Substitutions in an antibody Fv against a Streptomyces ATP-binding protein

Target, the ATP-binding protein or possibly one domain of it: MPEMDIAEQVRTLLTTRFGVDPVSVTADATLRKLGVDSLALEELRLLIEDGLEVDLEDAELTPRNSFGQLLAAVHSAAA

Starting Fv, numbered sequentially along each chain: VH: EVQLVESGGGLVQPGGSLRLSCAASGFDFSKKNMNWVRQAPGKGLEWVGFIRRESLGSTTEYSTSVKGRFTISRDNSKNTLYLQMNSLRAEDTAVYYCARQEGFGSLLFWGQGTLVTVSS VL: DIQMTQSPSSLSASVGDRVTITCRASSSVSWVHWYQQKPGKAPKLLIYDASNLQSGVPSRFSGSGSGTDYTLTISSLQPEDFATYYCQQGWSRPYTFGQGTKLEIK

Backbone model:
Amino acid sequence: MPEMDIAEQVRTLLTTRFGVDPVSVTADATLRKLGVDSLALEELRLLIEDGLEVDLEDAELTPRNSFGQLLAAVHSAAA
Amino acid sequence: EVQLVESGGGLVQPGGSLRLSCAASGFDFSKKNMNWVRQAPGKGLEWVGFIRRESLGSTTEYSTSVKGRFTISRDNSKNTLYLQMNSLRAEDTAVYYCARQEGFGSLLFWGQGTLVTVSS
Amino acid sequence: DIQMTQSPSSLSASVGDRVTITCRASSSVSWVHWYQQKPGKAPKLLIYDASNLQSGVPSRFSGSGSGTDYTLTISSLQPEDFATYYCQQGWSRPYTFGQGTKLEIK
């Protein structure tokens, strides 16, 4: 596969699938503030795992986590 | 060399059951999501469903047209994907392909297909 | 479910022509892929994630698009390009294909 921009792909998932305002997606914004509750986060996790072929099973993500923390988890799982 | 070989197709009556197999080789089968895609004669491609890789618990998802009637399973020790088809209907007549999922939900490697005919 | 609608349903073109096939999604998507299928054969992946050329696919094939509108382009049609072409979204479950575009060479 060609090089993948994880940050761009996750931002696109948030904005296109979950309707998150792109201006709001900053590194320190919590997923909850972006409108991603526990149910939405579960769906987001599956989309990332299926589409980006990473395993997030060890990441303990909750809506209290920030977008930056989500990206770090995905990057770590991709390594 | 990645290879996928479907088997188990044939003639079956409406309301009947049939189990398809897909034998995989040339890659670590347990680490890949695996898909079933069908194509009715002279028609387009229709996604049937998939089964996730072992690390994601081998959970399944299905198209609405087959949900409740078809079951996808895998035996990672035998490198084999299965499709159990129950309550078959005439509209289930198709060539059934297994396909290995790659990134972004794309399907790179496909088998040759096996024909299922549902007819009285 | 996301519907993928291809246009045209069929076309005829001459060797050397530039051919464009479009695919429109019923709602905004990413992760759209293109396949070629010749009679009696399994589909072959050409383009993944809108614009990435799959290894071994001739460079005359290209893809573009975002949101709801995606295109597959063959820059200089060859006789071996006679086939049916499908788009597919891998964005949302269930995964869905377009209805297909049959390309005939004059």

All structures and binding outcomes described here were computed rather than measured.

1. The first step made heavy-chain R53L + light-chain S28I. R53, in CDR-H2, had formed a salt bridge with target D55 and hydrogen bonds to the backbone of target E49 and V54; S28 had grazed target T16. With these in place, predicted binding was far weaker than for the starting design, and no reliable complex emerged. Leucine offers neither charge nor side-chain hydrogen bonds, a likely handicap on this acidic patch.

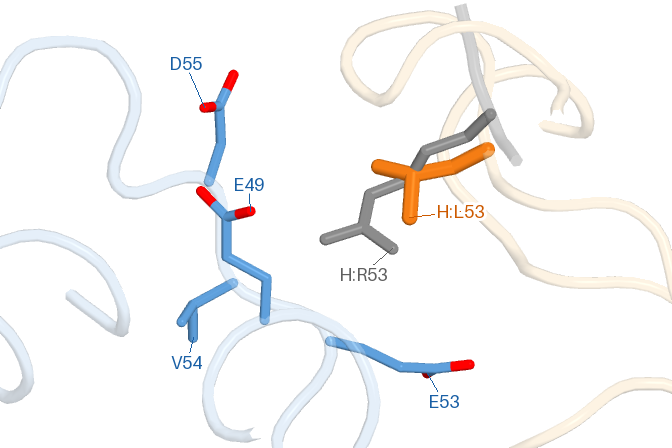
Heavy-chain R53L near target E49, E53, V54 and D55, with the old side chain gray, the new one orange and target residues blue. In every panel, a dashed line is a polar contact in that particular model; the text goes by what most predictions agree on, which may be fewer bonds.

2. Heavy-chain R53N+E102H was combined with light-chain R93L. Beside the polar network of R53, E102 had brushed target E53, and R93 target L47 and D50. Modelled engagement was severely impaired, leaving the placement uncertain. Asparagine can donate hydrogen bonds, but probably lacked arginine's reach and charge.

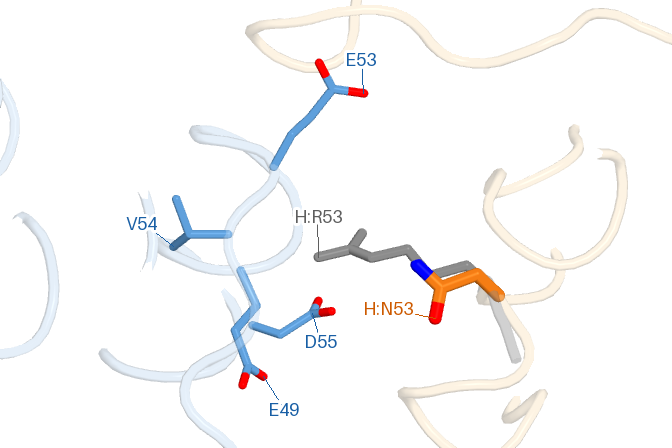
Heavy-chain R53N, laid onto the earlier pose, near target E49, V54 and D55.

3. Next came heavy-chain L56H + light-chain S30L+R93S. L56, in CDR-H2, had rested against target E49, while S30 and R93 had made only glancing contacts. What these produced was much weaker predicted binding, without a dependable pose. The few contacts at stake did not explain so large a loss.

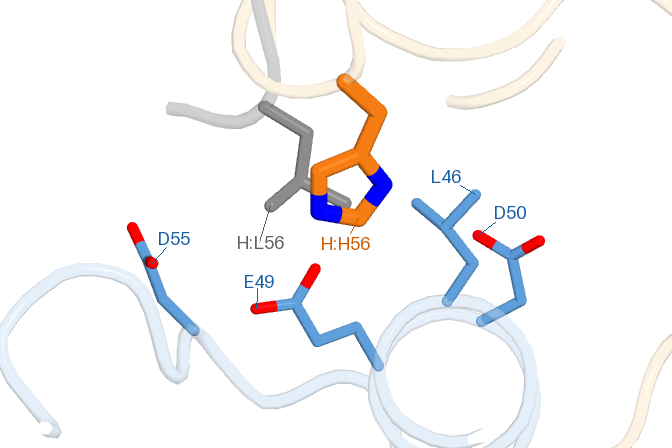
Heavy-chain L56H near target L46, E49, D50 and D55.

4. Heavy-chain N33S+R52G+F104L altered all three heavy-chain CDRs. N33 had hydrogen-bonded to target D50, and R52 had formed a salt bridge with it. F104 had lain against target M1, M4, Q9 and L52, with a backbone hydrogen bond to G51. With the trio in place, predicted binding was stronger, making this the best design so far. The pose shifted: S33 hydrogen-bonded to target E53, G52 made no lasting contact, and L104 retained target M4, Q9 and G51. Heavy-chain R53 gained a salt bridge to target E53 as heavy-chain K32 lost one, and light-chain Y48 reached the backbone of target E3. Heavy-chain L56 and Q101 lost their holds on target E49 and D50, respectively. The smaller side chains may together have allowed a better seating.

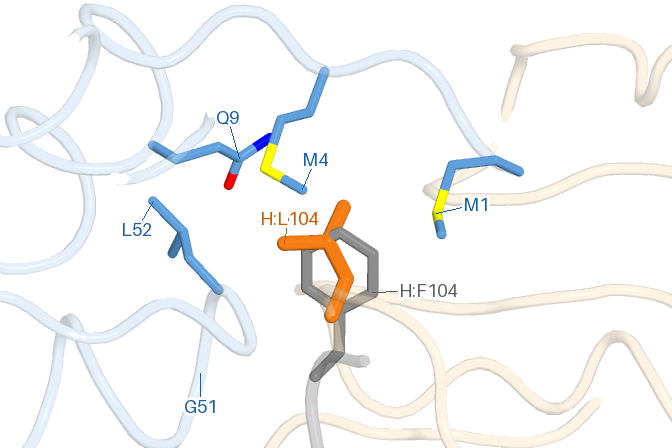
Heavy-chain F104L near target M1, M4, Q9, G51 and L52.

5. That design received heavy-chain L104N + light-chain D49N+R93M. L104 had contacted target M4, Q9 and G51, D49 had hydrogen-bonded to target Q9, and R93 had by then paired with target D50. Engagement was predicted to be greatly impaired, and no convincing complex formed. A polar amide at 104 may have suited the partly greasy site poorly, though the other substitutions could have contributed.

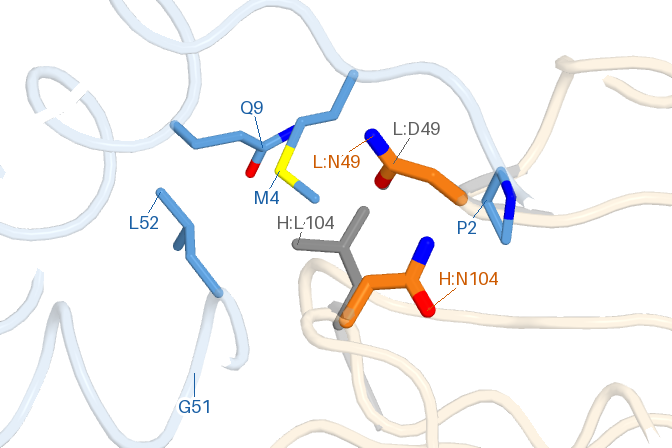
Heavy-chain L104N and light-chain D49N, laid onto the earlier pose, near target M4, Q9 and G51.

6. This step tried heavy-chain F50H+S106F + light-chain S92N. F50 had skimmed target D50 and S106 target P2, while S92 had no stable contact. The result was tighter predicted binding, and all three were carried forward. F106, in CDR-H3, lay against target P2, which heavy-chain E102 largely released. N92, in CDR-L3, hydrogen-bonded to target R17, and H50 held no steady contact. Aromatic rings sit well against proline, and asparagine reaches farther than serine, so either new contact may have helped.

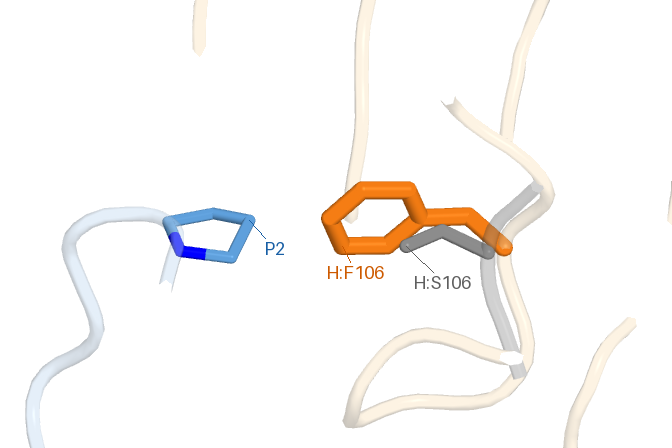
Heavy-chain S106F beside target P2.

7. Heavy-chain Q101N + light-chain N92W+R93K followed. Q101 had grazed target E53, N92 had hydrogen-bonded to target R17, and R93 had bridged to target D50. With these in place, computed binding was far weaker than for the best design so far. N101 and K93 kept the old contacts, but W92 merely leaned on R17, and light-chain W31 lost target L13. The bulky indole may have cost a hydrogen bond while disturbing nearby packing.

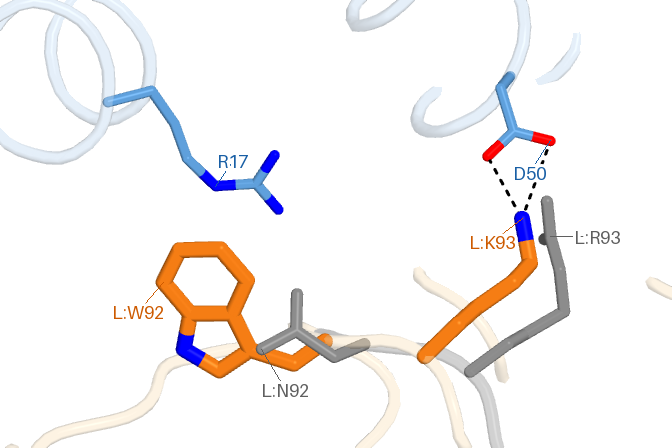
Light-chain N92W+R93K near target R17 and D50.

8. Light-chain S30A+W91H changed CDR-L1 and CDR-L3. S30 had brushed target T12. W91 had covered target T12, L13, T16 and R17 along a helix, also hydrogen-bonding to R17 through its own backbone. Modelled engagement was heavily impaired. A30 touched T12 and T16 only lightly, while H91 added a hydrogen bond to R17 but gave up the other three residues. A polar contact apparently could not replace the indole's broad nonpolar cover.

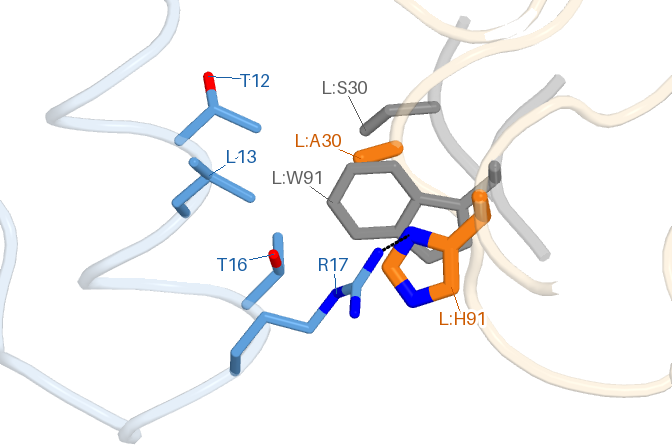
Light-chain S30A+W91H near target T12, L13, T16 and R17.

9. Heavy-chain R53K + light-chain W91Q+R93Y came next. R53 had bridged to target E53 and D55, W91 had covered the helix, and R93 had paired with target D50. These produced much weaker predicted binding and no trustworthy pose. Lysine keeps the charge but lacks arginine's fan of hydrogen-bond donors, and glutamine lacks a ring; either deficit might have been responsible.

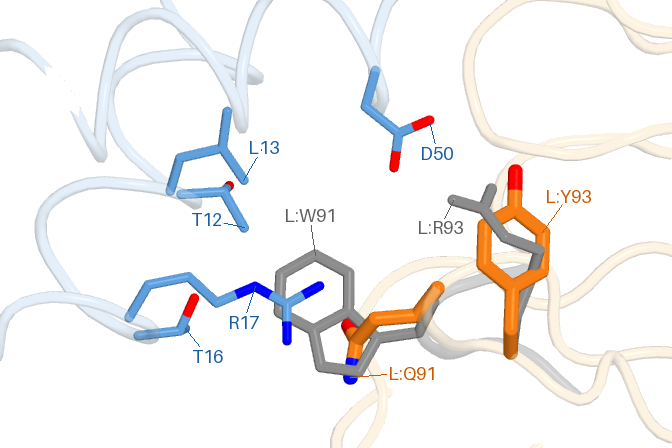
Light-chain W91Q+R93Y, laid onto the earlier pose, near target T12, L13, T16, R17 and D50.

10. Heavy-chain Q101K was paired with light-chain W31I. Q101 had only skimmed target E53, whereas W31, in CDR-L1, had hydrogen-bonded to target Q9 and nestled against L13, G51 and L52. With both in place, predicted binding was far weaker and the placement unresolved. Tryptophan combines a wide face with a hydrogen-bond donor, and isoleucine probably replaced neither.

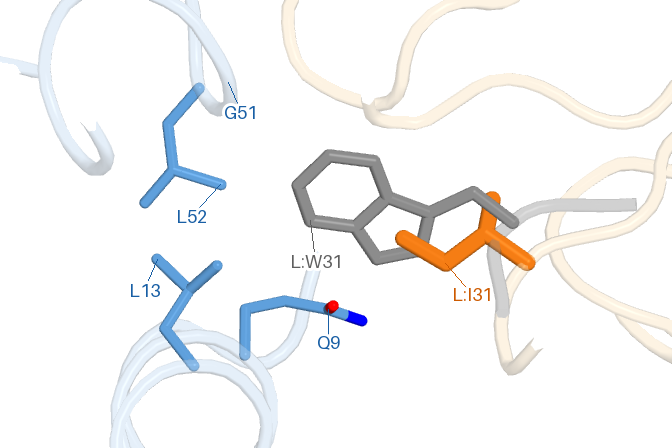
Light-chain W31I, laid onto the earlier pose, near target Q9, L13, G51 and L52.

11. This step made heavy-chain S55E+F106Y + light-chain W91R. S55 had hydrogen-bonded to target D55, F106 had met target P2, and W91 had spanned the helix. Expected engagement was sharply impaired, with no reliable complex. Repulsion was a plausible cause, since the new glutamate would face target D55 and the new arginine target R17.

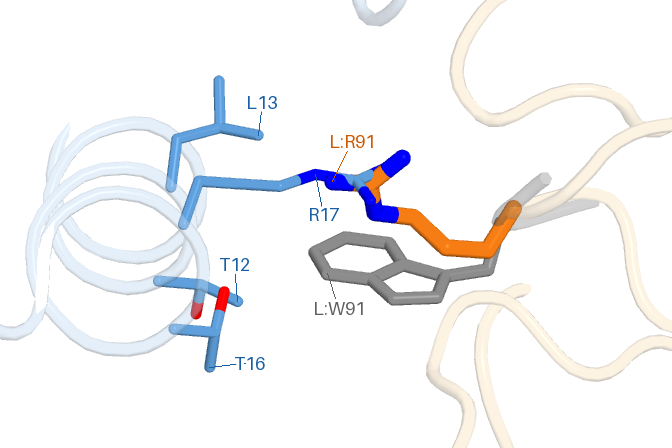
Light-chain W91R, laid onto the earlier pose, near target T12, L13, T16 and R17.

12. Heavy-chain L104I was joined by light-chain W91A+N92R. L104 had contacted target Q9 and G51, and both W91 and N92 had engaged target R17. What followed was much weaker computed binding and an uncertain pose. Alanine would leave the helix uncovered and arginine would bring like charges together, so the conservative isoleucine could not be judged separately.

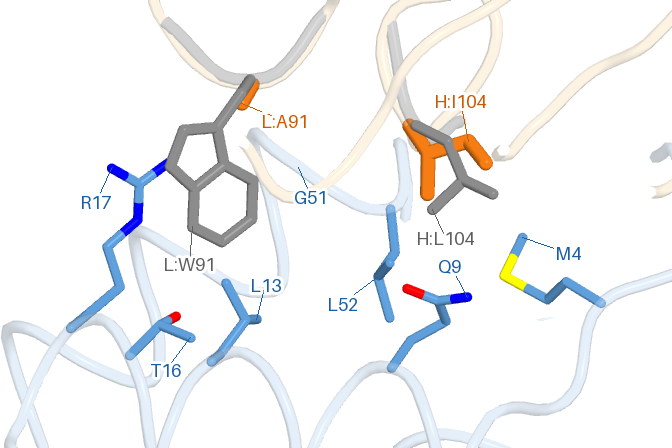
Heavy-chain L104I and light-chain W91A, laid onto the earlier pose, near target Q9, L13, R17 and G51.

13. Heavy-chain R53L+E102H+F106Y revisited earlier substitutions. R53 had held target E49, E53, V54 and D55, E102 had brushed target P2 and E53, and F106 had rested on P2. With these in place, predicted binding was far weaker, without a convincing complex. Loss of the arginine's polar network was again the likeliest reason.

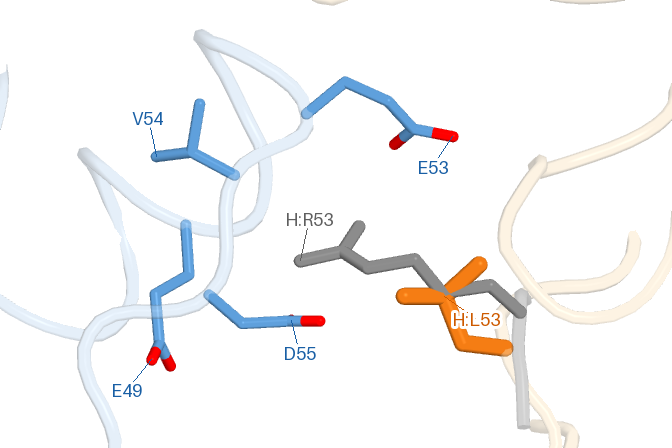
Heavy-chain R53L, laid onto the earlier pose, near target E49, E53, V54 and D55.

14. Heavy-chain L104H + light-chain W91D+R93K replaced residues that had touched target Q9 and G51, the T12 to R17 stretch, and D50, respectively. Modelled engagement was severely impaired, and no dependable pose was found. Aspartate might complement target R17, but both it and histidine put polar groups where nonpolar packing had probably mattered.

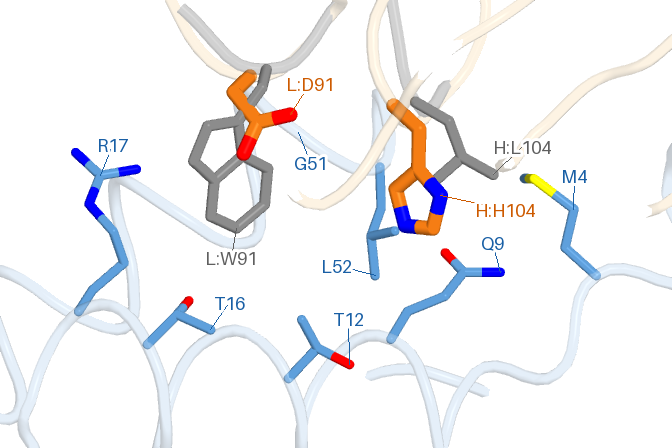
Heavy-chain L104H and light-chain W91D near target M4, Q9, T12, T16, R17 and G51.

15. Heavy-chain G52R + light-chain R93Y was applied to the design from step 6. G52 had made no lasting contact, and R93 had formed a salt bridge with target D50. The pair produced tighter predicted binding and was kept. The restored R52 bridged to D50, Y93 hydrogen-bonded to it, and heavy-chain L56 settled against target E49 and D50. The carboxylate thus had partners from both chains, which may explain the gain. It also suggested that tyrosine had not been the main problem in step 9.

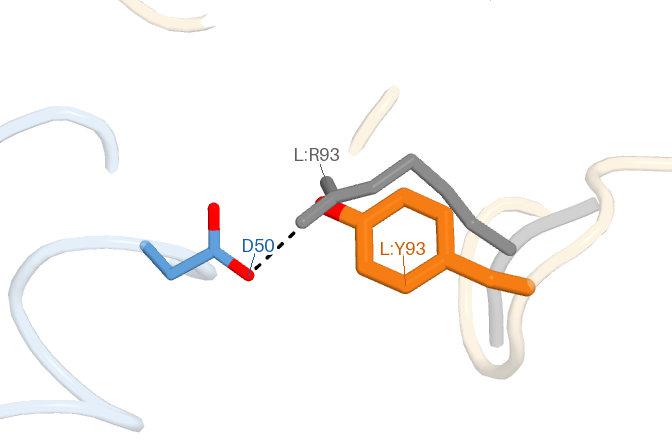
Light-chain R93Y beside target D50.

The design from step 15 was the best overall, with a confidently modelled interface and far stronger predicted binding than the start. It carried heavy-chain N33S+F50H+F104L+S106F and light-chain S92N+R93Y.

Final Fv: VH: EVQLVESGGGLVQPGGSLRLSCAASGFDFSKKSMNWVRQAPGKGLEWVGHIRRESLGSTTEYSTSVKGRFTISRDNSKNTLYLQMNSLRAEDTAVYYCARQEGLGFLLFWGQGTLVTVSS VL: DIQMTQSPSSLSASVGDRVTITCRASSSVSWVHWYQQKPGKAPKLLIYDASNLQSGVPSRFSGSGSGTDYTLTISSLQPEDFATYYCQQGWNYPYTFGQGTKLEIK

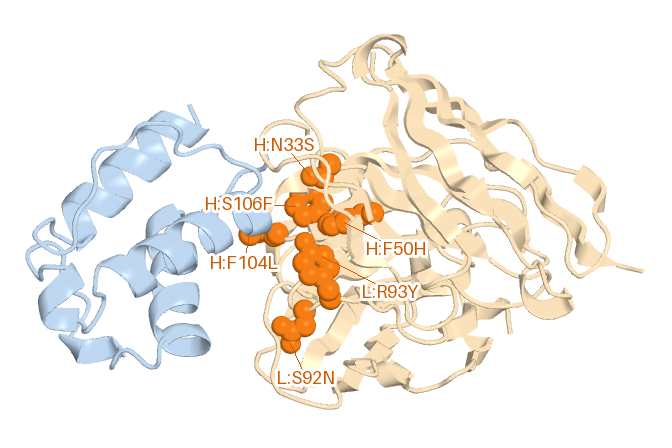
The final complex, with the target pale blue, the binder pale orange and side chains that differ from the start as orange spheres.

Although no substitution was tested alone, the predictions favored two kinds of recognition. The acidic stretch from target E49 to D55 was best met by arginines at heavy-chain 52 and 53, supported by hydroxyl groups at heavy-chain 33 and 55 and light-chain 93. The surface around target Q9, T12, L13 and L52 favored tryptophans at light-chain 31 and 91, with leucine at heavy-chain 104. At the edges, phenylalanine at heavy-chain 106 suited target P2, and asparagine at light-chain 92 suited target R17. The predictions argued against replacing heavy-chain R53 or either tryptophan, making heavy-chain 104 polar, or placing like charges opposite target D55 and R17.